Here is our target, a TPM domain-containing protein from Sphingomonadaceae: MDTADLLPPAIEAQLAARIANAEAQSKHQFVVVTVNSLGGKSIEDYGRALGNWWGIGRKGGDDSVLLIVAPNEHKARIEVADGLTKALTDQEAGIIMDDTILPRFRDQHMADGIVAGSNAILREITE

And here is the starting minibinder: QEFLSPEEQKLAKDVVKNLAKNIPFIVASGKTKKEMKKLMKEVLKKAPKFKKKKWRGLSRKIS

Modelled complex:
């Protein structure tokens, strides 16, 4: 699967705006990443490495959540910076993944799963 | 606050190179795919040292 056109442009723009608004409101950053390949790395190593790299330009102690999807490796991961684990607990992330994201992915509605999962994550980290 | 070890720095650079080369989908605050791709390439060229962050997460099989 080529993930480059996964979301329609209007939906991508709407999601980007929601992410920006949530960051302005909460100072918490959220990033969605889909990849065609993990390049032979585990999704755990990939997510941690990307999260560490992603934090380069962020000042003021903001913390991040990443939703990482590798459809060709059949893997998804929610990566939560330690400073955000009270706002998005392991239990809440598990519920979002298992009840909101994965059912839609397994029904071959990848875009719906990303949008619904992202909205659920944003609600948790903004309040 | 700790900086990434040399091994962690290499892993982060490899991951970002993989991401930039394969050009998948990224949505982040206020930027298009093209802008994010350009930013990643610029940061890779600078090769800055990064502070280590602690992460928790969960992974799942999609199918």
């Amino acid at each position: 699967m080529d993930t480059a056109d996964l979301l329609p442009p209007a939906i991508e723009a709407q999601l980007a705006a929601r992410i920006a608004n949530a960051e302005a409101q909460s100072k918490h950053q959220f990033v969605v990443v889909t990849v065609n390949s993990l390049g032979g790395k585990s999704i755990e190593d990939y997510g941690r490495a990307l999260g560490n790299w992603w934090g380069i330009g962020r000042k003021g102690g903001d913390d991040s959540v990443l939703l990482i999807v590798a459809p060709n490796e059949h893997k998804a991961r929610i990566e939560v910076a330690d400073g955000l684990t009270k706002a998005l607990t392991d239990q809440e992330a598990g519920i979002i993944m298992d009840d909101t994201i994965l059912p839609r992915f397994r029904d071959q509605h990848m875009a719906d799963g990303i949008v619904a999962g992202s909205n659920a994550i944003l609600r948790e980290i903004t309040e | 606050q700790e900086f990434l070890s040399p091994e962690e720095q290499k892993l982060a650079k490899d991951v970002v190179k993989n991401l930039a080369k394969n050009i998948p989908f990224i949505v982040a605050s206020g930027k298009t795919k093209k802008e994010m791709k350009k930013l990643m390439k610029e940061v890779l060229k600078k090769a800055p040292k990064f502070k280590k962050k602690k992460w928790r997460g969960l992974s799942r099989k999609i199918s």

Let's walk around the site. The binder's first helix lies against target residues Tyr46, Ala49, Leu50 and Trp53, with its second helix alongside. Its first strand pairs with the target at Val32 and Thr34, and its second runs along target Ala76 to Val80. Every structure and outcome we discuss is inferred from computation rather than measured. From here on, three-letter names belong to the target unless marked as the binder's, and spelled-out residues are the binder's.

## Candidate 1

We begin with alanine 12 to valine and serine 29 to glycine. The alanine, in the first helix, grazes Ala49; the loop serine meets Ala20 and hydrogen-bonds to Glu23. Together, these substitutions are a predicted improvement for binding, and this becomes the running best. Valine rests on Ala49 and Trp53, while glycine makes only glancing contacts. Added hydrophobic packing may outweigh the lost bond.

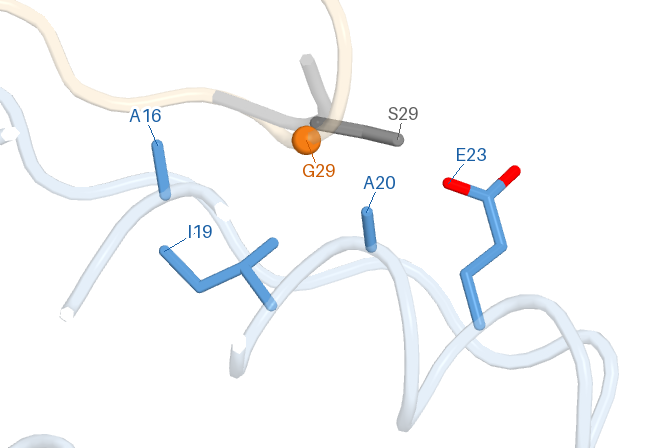
Serine 29 to glycine near Ala20 and Glu23, with old side chains gray, new ones orange and target residues blue. Throughout, dashed lines are the polar contacts of just the one model drawn; the text goes by what most predictions agree on, which may be fewer bonds.

## Candidate 2

Next come valine 15 to proline, glycine 29 to serine and isoleucine 62 to proline. The valine sits on Tyr46, Ala49 and Leu50, the glycine skims Ala20, and the isoleucine touches Phe105 and pairs backbones with His74. This variant is predicted to engage the target far less strongly than the running best. No reliable bound arrangement emerges. Proline lacks an amide hydrogen, so it could disrupt both helix and pairing.

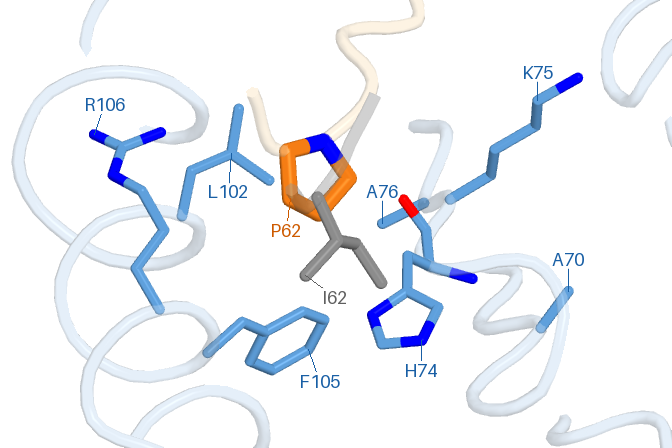
Isoleucine 62 to proline, near His74 and Phe105.

## Candidate 3

In the second strand, take arginine 60 to histidine and lysine 61 to serine. Arginine lies on Met97 and Leu102 and salt-bridges Asp98; lysine touches Lys75, its backbone bonding to Arg106. The verdict: likely a far poorer binder than the running best. Histidine trades the bridge for a hydrogen bond, and serine bonds to Lys75 but releases Arg106. Either change could be responsible.

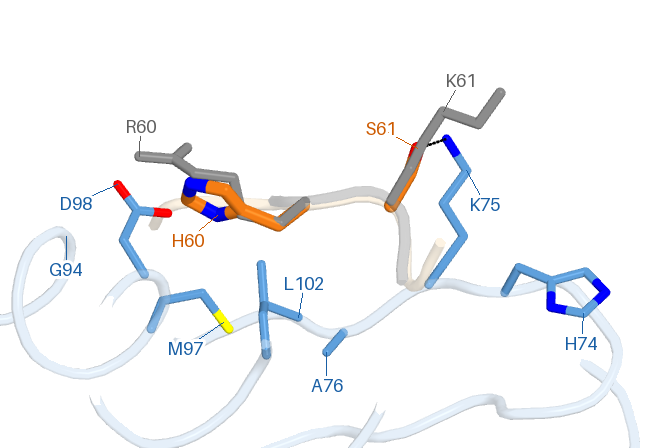
Arginine 60 to histidine and lysine 61 to serine, near Lys75 and Asp98.

## Candidate 4

Now phenylalanine 50 to methionine and isoleucine 62 to alanine, both in loops. The ring covers Trp53 and Ile56; the isoleucine meets His74, Lys75, Phe105 and Arg106. With these in place, predicted binding is much worse. Methionine misses Trp53 and alanine loses the backbone bond to Arg106, suggesting that both patches loosen.

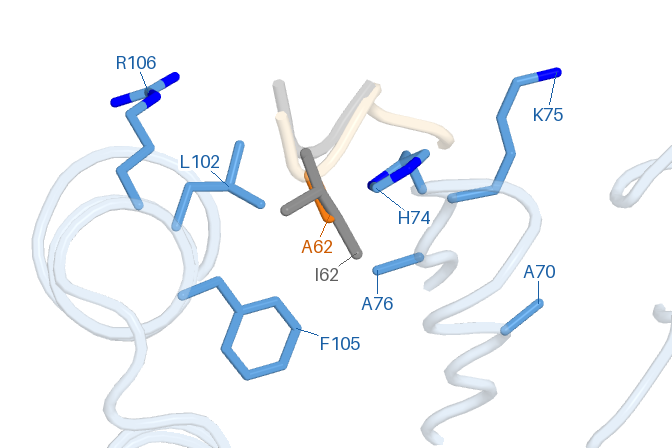
Isoleucine 62 to alanine, beside Phe105 and Arg106.

## Candidate 5

Consider asparagine 18 to alanine, phenylalanine 50 to leucine and arginine 60 to lysine. The originals contact Tyr46, Trp53 and Asp98, respectively. In this binder, the trio is a large predicted setback. Lysine preserves the salt bridge, but alanine loses the Tyr46 hydrogen bond and leucine reaches only Ile56. Losing those aromatic partners may be the cost.

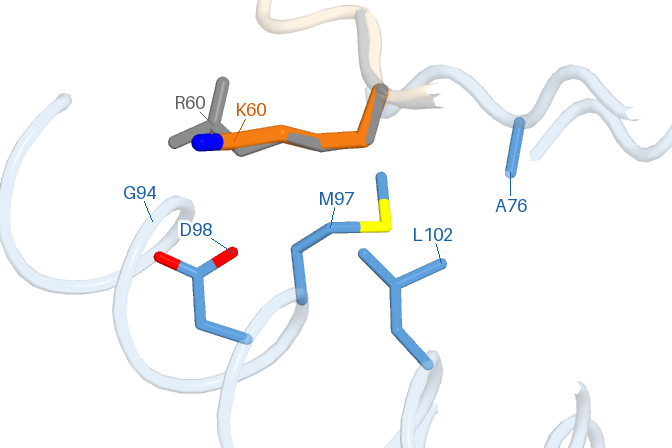
Arginine 60 to lysine, near Met97 and Asp98.

## Candidate 6

Here we have isoleucine 23 to valine, valine 27 to proline and lysine 53 to arginine. Isoleucine brushes Ala4, valine pairs with Val32 and touches Ala16 and Ile19, and lysine meets Gly55. The variant is modelled to engage about as strongly as the running best, which stays. Proline loses steady contact, but the new valine reaches Val35 and arginine salt-bridges Asp62, perhaps compensating.

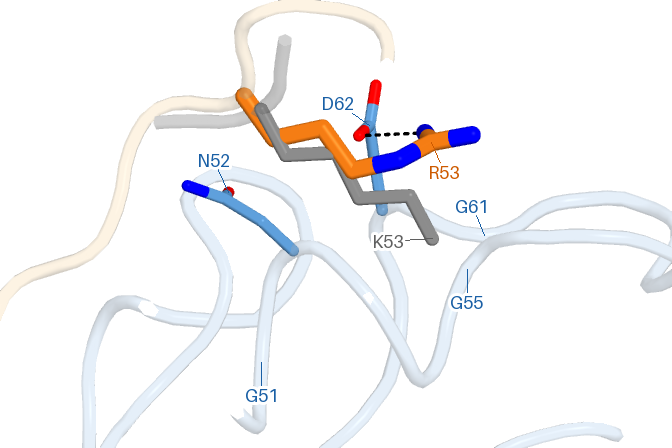
Lysine 53 to arginine, near Gly55 and Asp62.

## Candidate 7

Each helix changes: valine 12 to isoleucine and valine 43 to proline. Both valines touch Trp53, and the first also Ala49. This is likely on par with the running best, and is not carried forward. Isoleucine adds Asn52 while proline loses Trp53, so gain and loss may cancel.

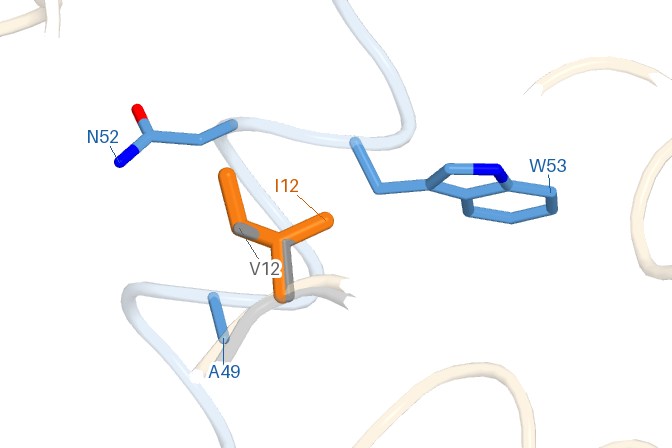
Valine 12 to isoleucine, with Ala49, Asn52 and Trp53.

## Candidate 8

Next are lysine 54 to glutamate and arginine 60 to leucine. The loop lysine pairs backbones with Asp82; the arginine bridges to Asp98. With both substitutions, the design is expected to bind worse. Leucine retains Met97 and Leu102, but the bridge and two nearby backbone bonds to Arg106 vanish. Glutamate keeps the pairing, though Asp82 may repel its charge.

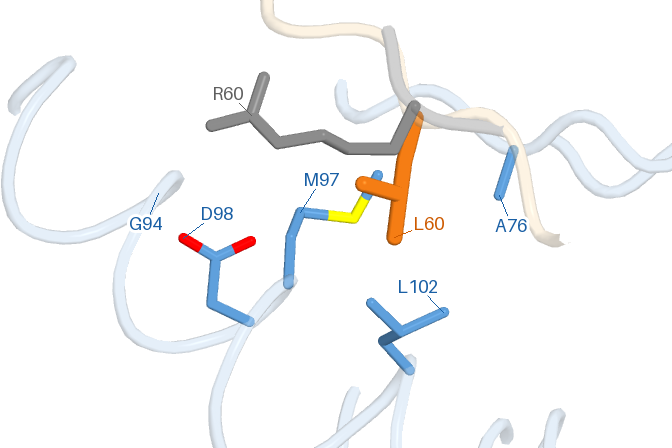
Arginine 60 to leucine, among Met97, Asp98 and Leu102.

## Candidate 9

In the first strand, take proline 24 to lysine and phenylalanine 25 to asparagine. Proline touches Val35; phenylalanine lies against Leu7, Glu12 and Thr34. The pair is a computed improvement for binding, and both carry forward. Lysine salt-bridges Asp2 and adds a backbone bond to Thr34. Asparagine hydrogen-bonds to Asp5, Glu12, Thr34 and the backbones of Leu6 and Leu7, apparently satisfying polar groups that a phenyl ring cannot.

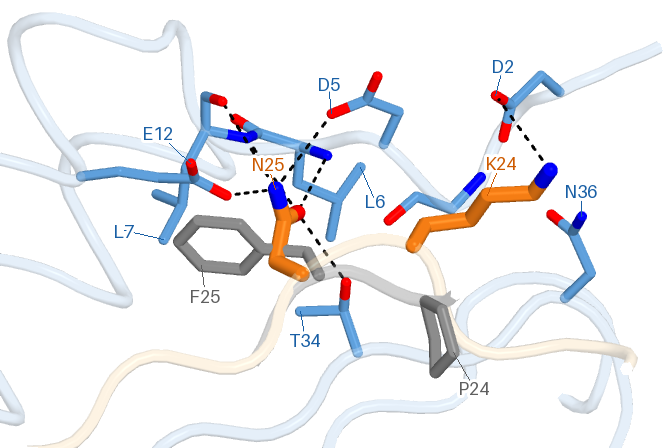
Proline 24 to lysine and phenylalanine 25 to asparagine, near Asp2, Glu12 and Thr34.

## Candidate 10

Now valine 16 to isoleucine and isoleucine 23 to valine. The helix valine contacts Trp53, the loop isoleucine Val33. This variant is predicted to engage more strongly than the running best, and replaces it. Position 16 still meets Trp53, while position 23 only skims Val33 to Val35. The contacts don't explain the gain.

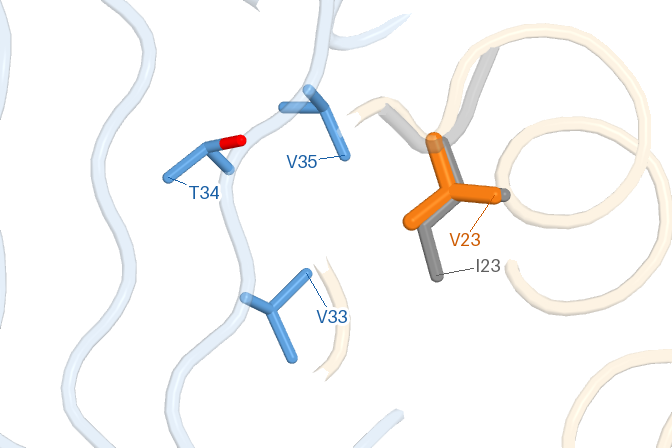
Isoleucine 23 to valine, alongside Val33, Thr34 and Val35.

## Candidate 11

Consider lysine 24 to tyrosine, valine 27 to tyrosine and isoleucine 62 to glutamine. Lysine bridges to Asp2, valine nestles against Ala16 and Ile19, and isoleucine's partners include Lys75 and Arg106. The result is likely a much poorer binder than the running best. All those contacts disappear, and binder Asn25 loses its bonds to Leu6 and Leu7. Two bulky rings may displace the strand.

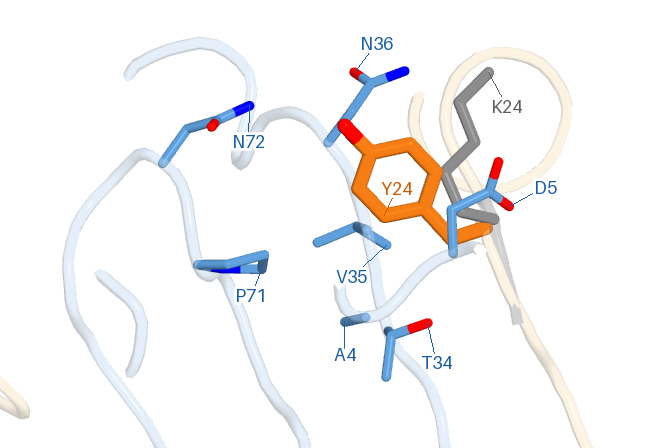
Lysine 24 to tyrosine, near Asp5, Thr34 and Asn36.

## Candidate 12

Here are valine 43 to threonine, lysine 53 to arginine and arginine 60 to valine. The old valine touches Trp53; lysine and arginine bridge to Asp62 and Asp98, respectively. With these in place, predicted binding is better, and all three join the running best. Threonine hydrogen-bonds to Trp53, and the new arginine to Gly55's backbone. Valine gives up Asp98 but packs against Ala76, Met97 and Leu102. Its branched shape may suit the strand, though we can't apportion credit.

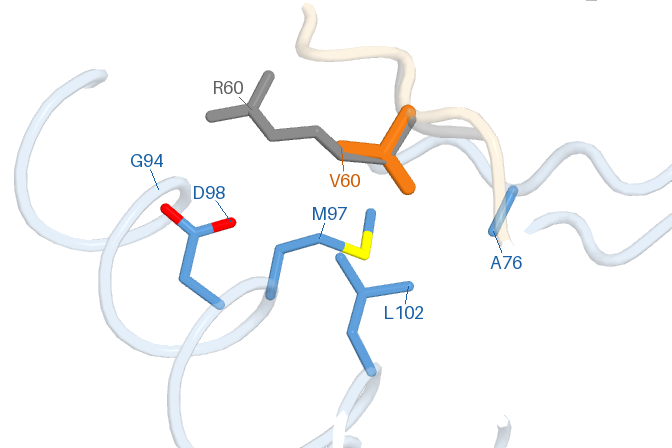
Arginine 60 to valine, among Ala76, Met97 and Leu102.

## Candidate 13

Take glutamine 9 to asparagine and serine 63 to glutamine. The first has no stable target partner; the second, ending the chain, grazes His74. This is a neutral change for predicted binding, and neither is kept. Asparagine remains unengaged and glutamine just brushes Arg106, so both positions seem peripheral.

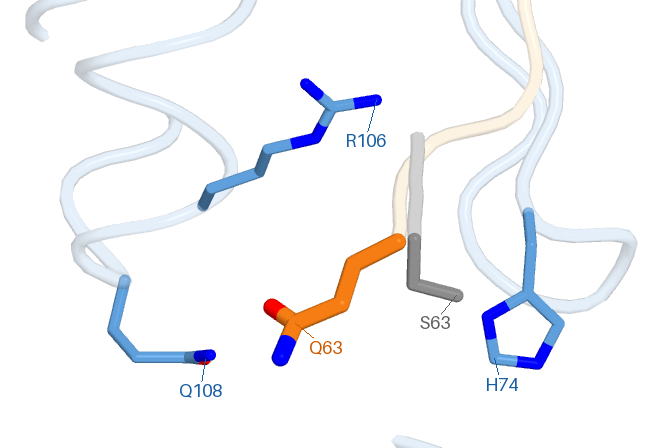
Serine 63 to glutamine, near His74 and Arg106.

## Candidate 14

Next, valine 15 to tryptophan and valine 23 to leucine. The former sits against Tyr46, Ala49 and Leu50; the latter skims Thr34 and Val35. This variant is computed to engage far less strongly than the running best. It cannot be placed on the target with confidence, plausibly because tryptophan is too large to fit beneath the helix.

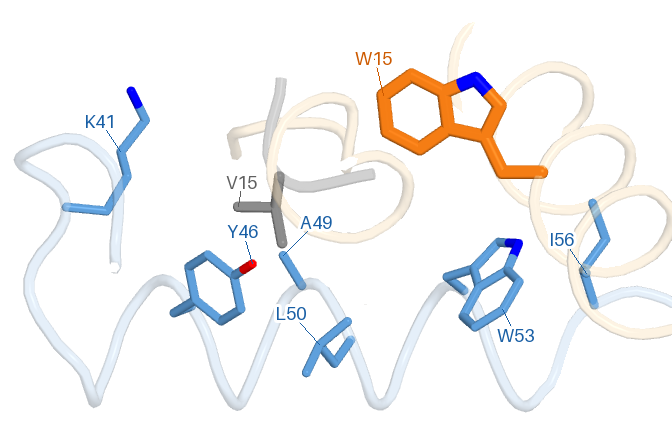
Valine 15 to tryptophan, laid onto the earlier design's pose beside Tyr46, Ala49 and Leu50.

## Candidate 15

Now valine 15 to isoleucine and asparagine 22 to glutamine. Valine occupies that same patch, while asparagine, ending the first helix, pairs backbones with Asn36. The verdict: likely a poorer binder than the running best. Isoleucine picks up Lys41 and Asp45 but leaves Leu50, and glutamine loses the pairing. Even modest extra bulk may shift this helix.

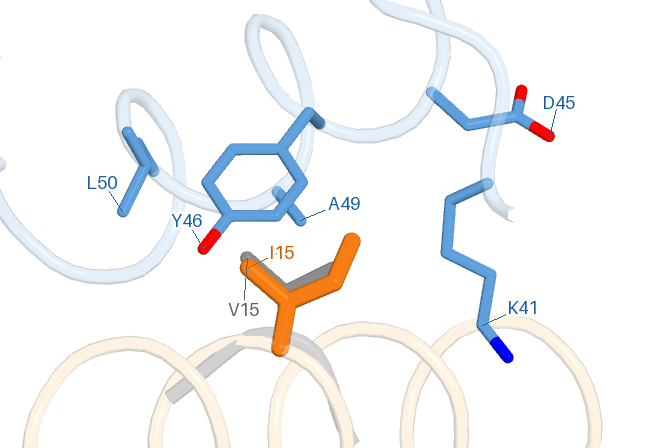
Valine 15 to isoleucine, near Lys41, Tyr46 and Leu50.

## Candidate 16

Along the second strand come leucine 58 to aspartate, valine 60 to asparagine and lysine 61 to asparagine. Leucine covers Gly94 and Met97, valine meets Ala76, Met97 and Leu102, and lysine's backbone bonds to Arg106. So altered, the design is expected to bind worse. Strand pairing survives, but position 58 loses its packing and position 61 its Arg106 bond. Polar groups probably suit the greasy surface around Met97 poorly.

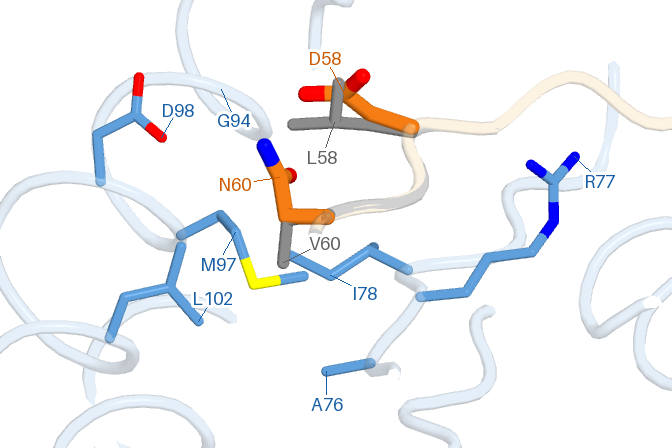
Leucine 58 to aspartate and valine 60 to asparagine, near Gly94, Met97 and Leu102.

## Candidate 17

Consider leucine 11 to asparagine and serine 59 to tryptophan. The helix leucine spans Lys41, Asp45 and Ala49; the strand serine hydrogen-bonds to Glu44 and Arg77. Together they are a large setback for modelled binding. Asparagine retains only Lys41, and tryptophan leans on Ile43 and Arg77 without either bond. Each may bring the wrong chemistry to its patch.

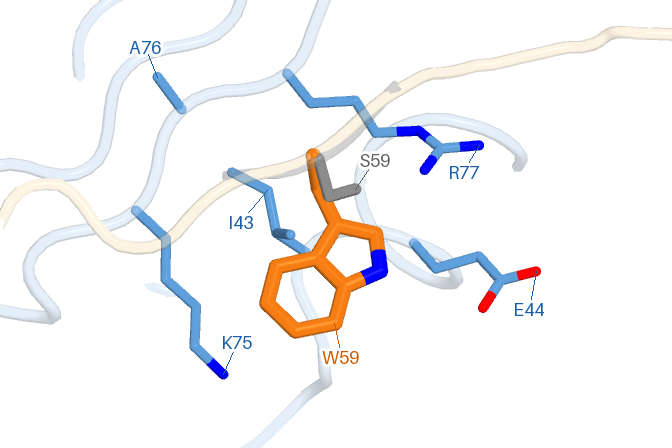
Serine 59 to tryptophan, near Ile43, Glu44 and Arg77.

## What this target wants

The overall best is candidate 12, predicted to bind far better than the start: QEFLSPEEQKLVKDVIKNLAKNVKNIVAGGKTKKEMKKLMKETLKKAPKFKKRKWRGLSVKIS

It carries the substitutions from candidates 1, 9, 10 and 12.

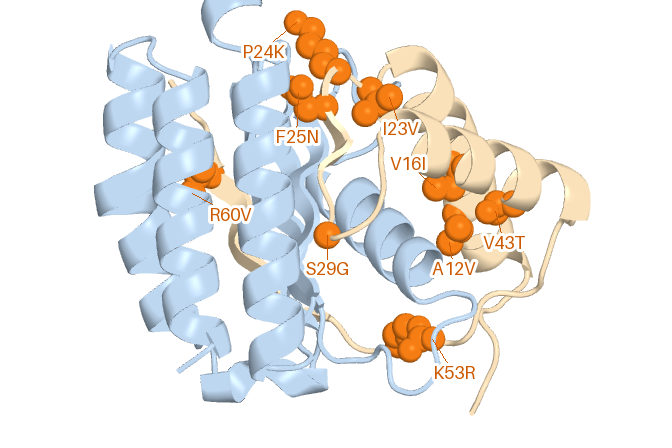
The final complex, with the target pale blue, the binder pale orange and side chains that differ from the start as orange spheres.

The predictions favor two backbone-paired strands, with hydrophobic packing on the target helix between them. There, binder Leu11, Val12, Ile16 and Phe50 cover Ala49 and Trp53, a compact Val15 on the binder fits beside Tyr46, and binder Asn18 and Thr43 supply hydrogen bonds.

On the first strand, they favor a free backbone amide at binder position 24 and a small hydrogen-bonding side chain at 25. Along the second, they favor aliphatic residues at 58, 60 and 62 and a small polar one at 59; a salt bridge to Asp98 is dispensable. Binder Trp55 and Arg56 contact the target extensively but go untested.

The predictions argue against bulk or proline at binder position 15, smaller replacements for the ring at 50, and substitutions that cost the backbone bonds to Arg106. Because every candidate combines substitutions, each of these single-position preferences remains an inference.